The target was a 4Fe-4S Mo/W bis-MGD-type domain-containing protein.

Target sequence: MKEMICILCPMGCHLNIDIENDYKVTGNSCPKGAVYGKEELIAPKRVVTSIVRVSGGIHHMVPVKTDKPIPKELIFQCMELLKDIKIQSPQKIGAVVLNNILGTDANIVLTRDI

Starting antibody Fv, with heavy (HC) and light (LC) chains each numbered sequentially: VH: EVQLVQSGAEVKKPGESLKISCKGSGYTFTSAYIAWVRQMPGKGLEWMGMINPGLGLIRYSPSFQGQVTISADKSITTAYLQWSSLKASDTAMYYCARLKYLRDRISLYWGQGTLVTVSS VL: DIVMTQTPLSSPVTLGQPASISCRSSQSGVLTVLGKFLSWLQQRPGQPPRLLIYKASKRDSGVPDRFSGSGAGTDFTLKISRVEAEDVGVYYCMQALQTPFTFGGGTKVEIK

The two are predicted to dock like this:
């Protein structure tokens, strides 16, 4: 049995996950809590947010994010990738900077206009 | 020592199914991608797709999407490449390769290859 | 997709002379980090590919120092300072920045 707190809503359900029984989840108040408990143990994923350099305008940096969660073990490489990116203005919110990074189906996108 | 051992050469007829294997050893099977790479006779290398068995990620090249199936069996540390109906144009050498993104480098190891010959 | 273009297609070389292989990416701008995920592979006749260079310029373990990689942005070069008989084969650049992962078309190095 593994224990964790569900963070999907203010309820904060105390989950119990039975690893030996196909990751069966108990203690959840809704079906989403069961999915959360199983996925967090098997394949933790995170949205990565950061900033990248801009040229050709009044802004020097712009915030970016992954458009889908990526595996936690790839976060370091994703951050290293973003350190050296430089993009040219003008660009619109949602513009794709890089496609399908690091073997994932996630893209790097702008979170504001520049 | 990372090792990838592939199944033996295959001689098939068009329309037949085929599943070739790549058994990994010397590393944690669930911690890396296994890629499949095609090399047609006298031609260069083509990335077909890859699987990360631990992350549940499968990615296909657009050129191979829907034409092959990539899978893995974690219990025997083996990845697979599968055709439901072979064509003569599938005649090629097929490599598996283990790809891992490390902090200071990309780690890449290759299997010995599986020659697939499809002829009438 | 990132297209990797290699030149020359064939490089016949006299033993002990240098060889130089070029790899160019189809995209610029946002690919300033491509070098971090740019590798060079060697495929000797009848053998699987072998990693030679990673991160555009770092030799893999056991690779002789006559092999060197350089480049940044969209243009990368593999050099062999003095070609030996064991260097015969086909050399590929490869990018693993984004899927689909792609290879250059290959450069055949042979002794004339």

All structures and shifts in binding described here were predicted by computation, and none was measured.

The first candidate carried LC L31S in CDR-L1, and its predicted affinity matched that of the starting design. The leucine had only grazed target L98, and the serine made no lasting contact. Meanwhile LC V30 settled against target L98, and HC L57 against target T104 and D105. The leucine appeared dispensable, and the starting design remained the current lead.

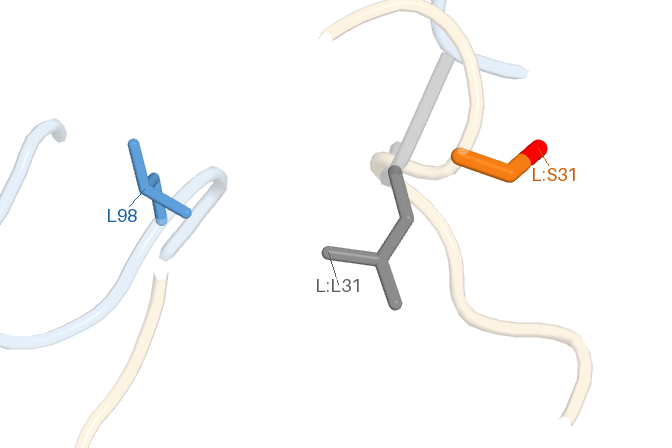
LC L31S beside target L98, with the old side chain in gray, the new one in orange and the target in blue. These views use one predicted model apiece and draw its polar contacts as dashes; the discussion ignores those that don't recur across predictions.

Pairing HC R59Q in CDR-H2 with LC G29L in CDR-L1 made a candidate far less likely to bind, by the model. The arginine had hydrogen-bonded to target N100 and rested against target T104 and D105, while the glycine had no stable contact. The variant could not be placed reliably on the target. Losing the arginine's contacts or the glycine's backbone freedom might have hurt, but the two effects could not be separated.

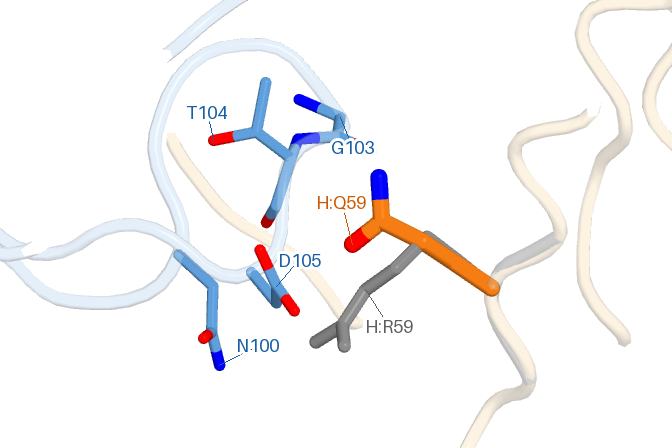
HC R59Q, overlaid on the earlier design's pose, with target N100, G103, T104 and D105.

With HC Y33H in CDR-H1 and LC V30K in CDR-L1, computed binding stayed level. Histidine, another ring with a polar group, kept the tyrosine's hydrogen bond to the target L102 backbone and its contact with target G103. The lysine skimmed target K86 and V97, much as the valine had skimmed target I87, V97 and L98. HC L57 again picked up target T104 and D105.

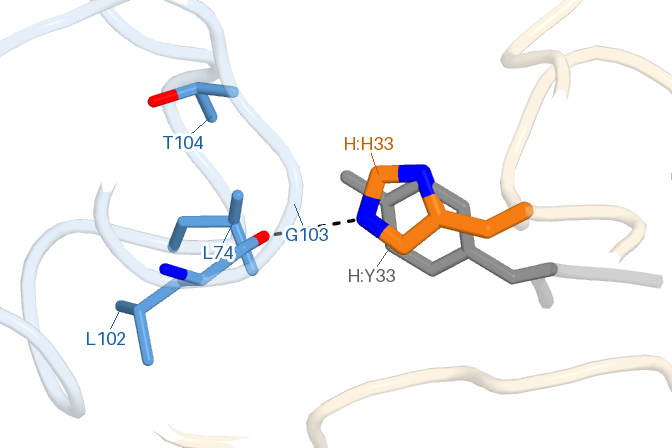
HC Y33H among target L74, L102, G103 and T104.

LC T32D, in CDR-L1, left predicted affinity about where it was. Threonine had brushed target D84, and aspartate brushed both target D84 and K86. The new negative charge thus lay near an acid and a base, probably too loosely for either to matter.

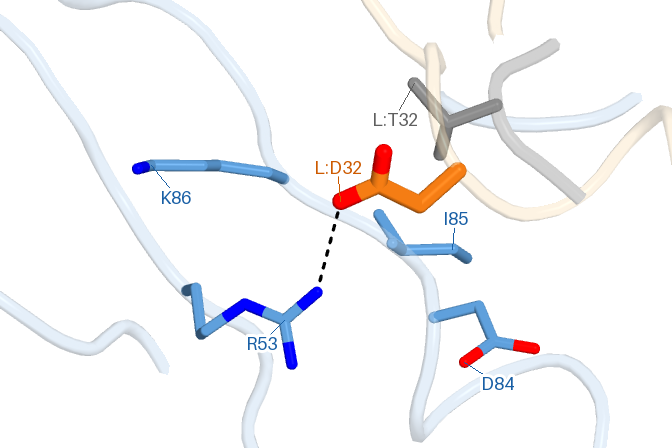
LC T32D with target R53, D84, I85 and K86.

The single change HC R59N was neither superior nor inferior by the score. The shorter asparagine gave up the arginine's contacts with target N100, T104 and D105, and hydrogen-bonded to the target G103 backbone instead. Arginine was evidently not essential here. That cast some suspicion on LC G29L in the earlier pair, although glutamine need not behave like asparagine.

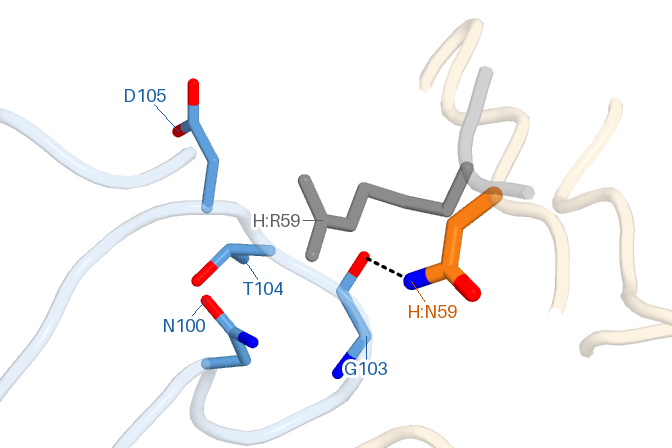
HC R59N facing target N100, G103, T104 and D105.

A candidate with LC T32L was expected to bind about as well as the current lead. Like the aspartate before it, leucine made only glancing contact with target D84 and K86. Such similar results from charged and hydrophobic side chains suggested a position on the rim of the interface.

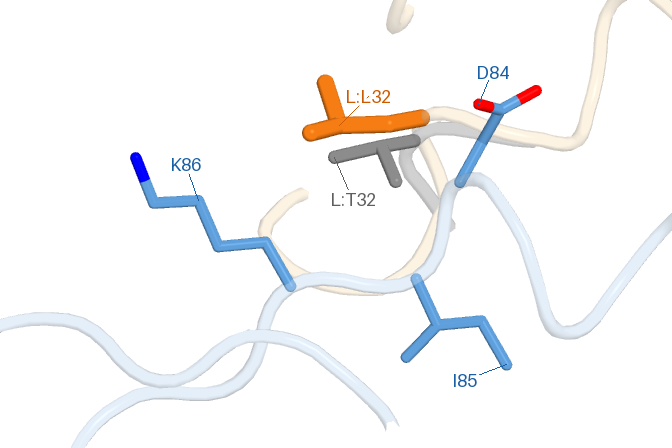
LC T32L near target D84, I85 and K86.

Two aspartates, introduced by HC A32D in CDR-H1 and HC G54D in CDR-H2, made no real difference to computed binding. Neither original residue had engaged the target steadily. HC D32 did not either, HC D54 just reached target A43, and HC L57 gained contact with target T104. The starting design was still the current lead.

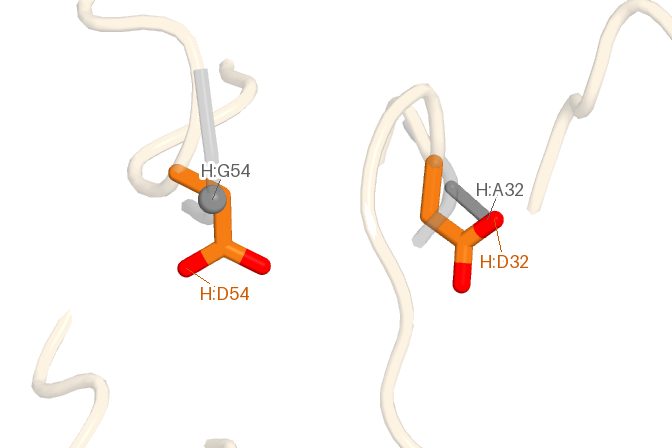
HC G54D and HC A32D, with no target residue near enough to draw.

HC L55F in CDR-H2 came together with LC Q98V in CDR-L3, and predicted affinity rose. The phenylalanine kept the leucine's contacts with target P71 and E73, and its larger ring also reached target A43 and K45. The glutamine had lain against target N99 and hydrogen-bonded to its backbone, whereas valine rested on target N100 and I101. Added nonpolar contact at either site could have helped, so neither change could be credited alone. This candidate became the current lead.

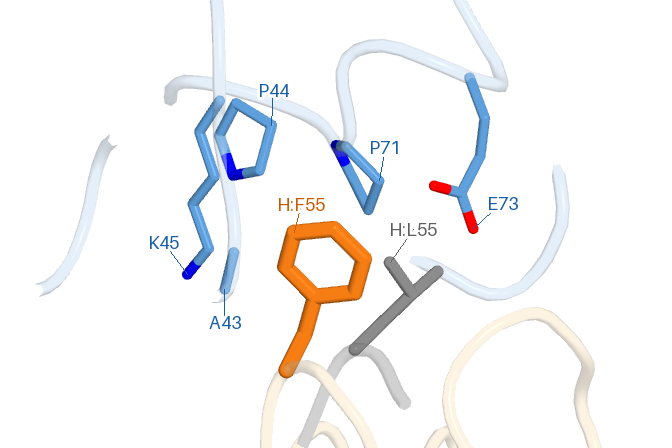
HC L55F with target A43, P44, K45, P71 and E73.

Adding LC V33P in CDR-L1 gave what was expected to be a stronger binder, and it took over as the current lead. Proline touched target L81 and D84 just as valine had, so the contacts did not explain the gain. Proline restricts the backbone and may have steadied the loop against this target helix.

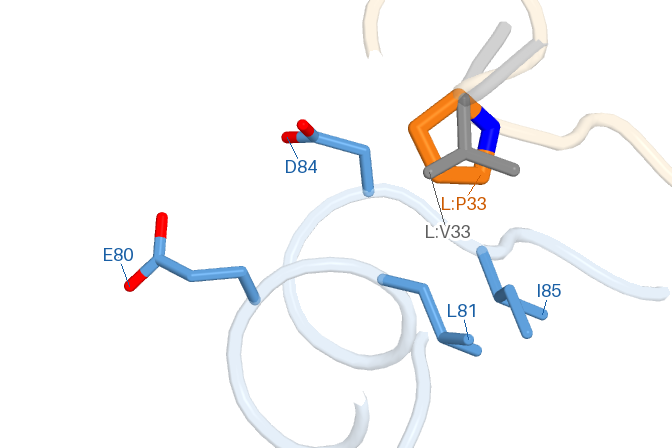
LC V33P alongside target E80, L81, D84 and I85.

The next candidate combined HC F29L in CDR-H1 with the reversal LC P33V, and was about as likely to bind, by the model. HC position 29 had no lasting target contact with either side chain, and the restored valine still met target L81 and D84. Elsewhere, HC L57 gained target P71 and LC V30 lost target I87. Either the HC change offset the loss of proline, or the proline's advantage was less firm than it had looked. The current lead kept LC P33.

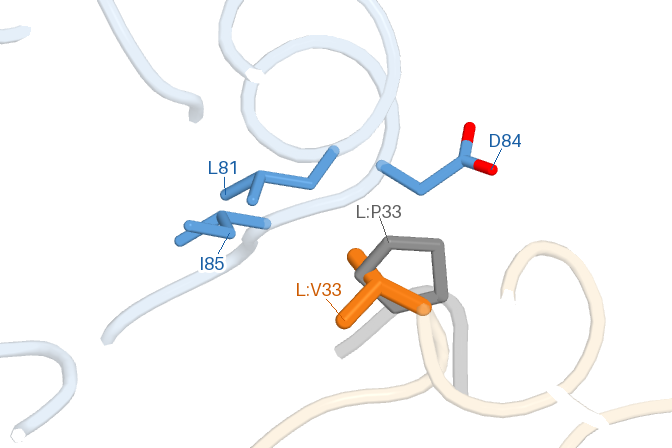
LC P33V next to target L81, D84 and I85.

When LC V98Q was made alone, computed binding went down. Glutamine recovered its hydrogen bond to the target N99 backbone but lacked the valine's contacts with target N100 and I101. Although HC Y101 gained a backbone hydrogen bond to target Q77, HC F55 lost target K45, LC V30 lost target I87, and LC F37 lost target Q77. This reversal isolated the valine as a contributor, probably because a compact hydrophobic group beside target I101 was worth more than a hydrogen bond that water could also supply.

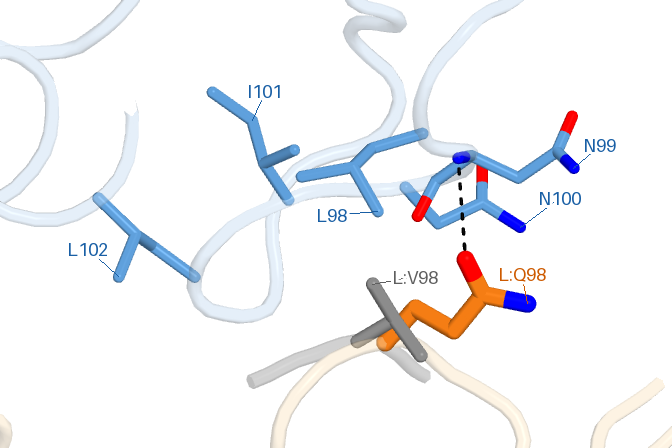
LC V98Q along target L98, N99, N100, I101 and L102.

HC M50Y, in CDR-H2, was far inferior by the score. Tyrosine kept the methionine's contact with target G103 and even added a hydrogen bond to its backbone. However, HC F55 came away from target A43 and K45, and HC R59 from target D105. The rigid ring may have been too bulky for a space that suited flexible methionine, disturbing the rest of the loop.

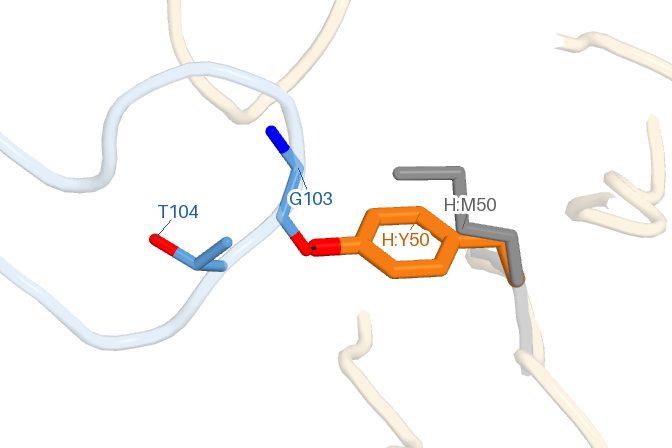
HC M50Y opposite target G103 and T104.

With HC F55D, computed binding went up, making this candidate the current lead. The phenylalanine had spread across target A43, K45 and P71. Aspartate lay against target K45 alone and formed a salt bridge with it. Pairing with the lysine's positive charge seemed to suit this spot better than covering a wider area with a ring.

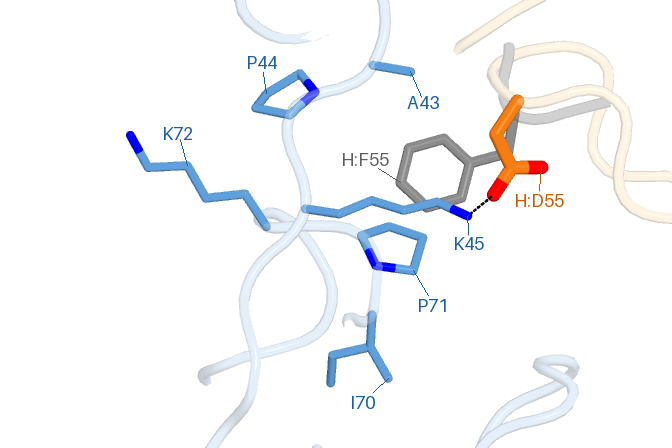
HC F55D with target A43, K45, P71 and their neighbours.

Nearby in CDR-H2, HC L57Y caused predicted affinity to fall. Tyrosine sat on target T104 and D105 as leucine had, and HC Y33 gained a hydrogen bond to the target G103 backbone. Against that, HC R59 lost target D105, LC V98 lost target L98, and LC F101 lost target G103. As at HC position 50, extra bulk beside this target loop appeared to loosen the fit of other residues.

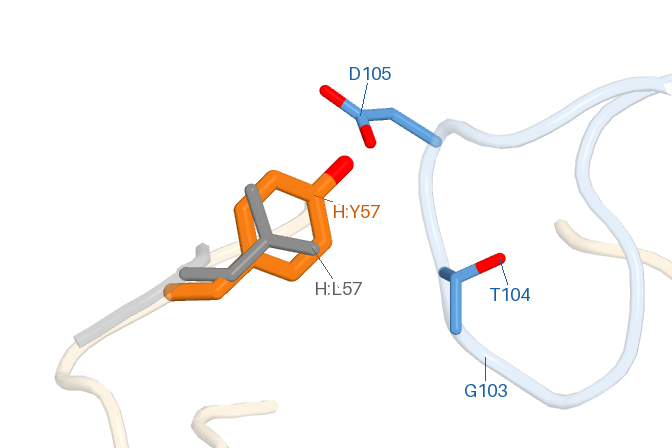
HC L57Y beside target G103, T104 and D105.

A candidate bearing HC S31G in CDR-H1 tied with the current lead by the score and was not kept. Neither serine nor glycine made a steady contact with the target, so removing the side chain apparently cost little.

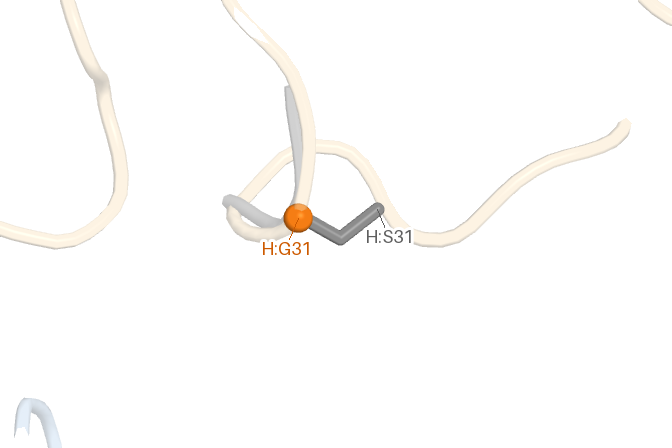
HC S31G, with no target residue within drawing range.

LC T32L was tried again, now on the current lead, and predicted affinity held steady. Where threonine had grazed target D84, leucine this time rested against target L98, while LC F101 lost contact with target G103. The new hydrophobic contact brought no net benefit, and the change was not carried forward.

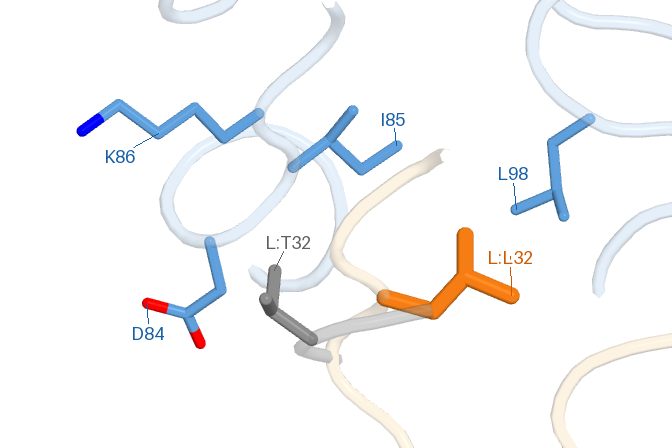
LC T32L with target D84, I85, K86 and L98.

The best design overall was the one produced by HC F55D. It differed from the start by HC L55D, LC V33P and LC Q98V, and was expected to be a far stronger binder.

Its sequence: VH: EVQLVQSGAEVKKPGESLKISCKGSGYTFTSAYIAWVRQMPGKGLEWMGMINPGDGLIRYSPSFQGQVTISADKSITTAYLQWSSLKASDTAMYYCARLKYLRDRISLYWGQGTLVTVSS VL: DIVMTQTPLSSPVTLGQPASISCRSSQSGVLTPLGKFLSWLQQRPGQPPRLLIYKASKRDSGVPDRFSGSGAGTDFTLKISRVEAEDVGVYYCMQALVTPFTFGGGTKVEIK

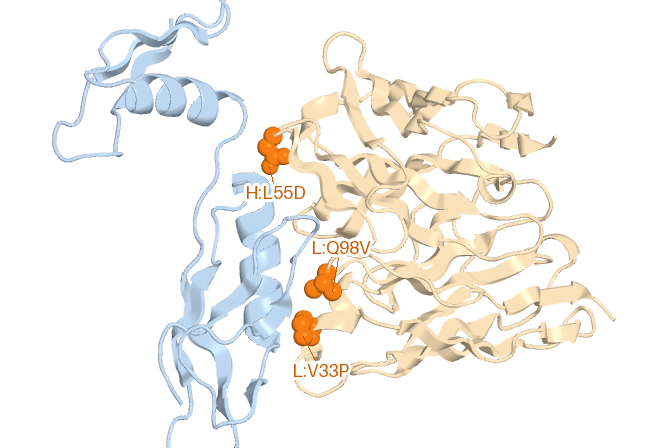
The whole final complex, with the target in pale blue, the binder in pale orange and the side chains that differ from the start as orange spheres.

Taken together, the predictions favored a binder that held the backbone of the target loop from N100 to D105. LC T99 made a backbone-to-backbone hydrogen bond with target N100, and LC L97 did the same with target L102. HC position 33 also bonded to the target L102 backbone, using either tyrosine or histidine, and HC position 59 reached the loop with arginine or asparagine. Along the adjacent target helix, hydrophobic side chains at HC Y101, LC F37 and LC L97 covered target L74 and L81. The HC L102 backbone bonded to target Q77, HC R103 lay against target F76, and the positive LC K36 paired with target E80 and D84.

Around that core, the model preferred an acidic side chain at HC position 55 facing target K45, a compact hydrophobic one at LC position 98 and, less certainly, proline at LC position 33. It was largely indifferent to the changes tried at positions 31 and 32 of either chain. The predictions argued against combining HC R59Q with LC G29L, and against bulky tyrosines at HC positions 50 and 57, where an added hydrogen bond came with lost contacts elsewhere.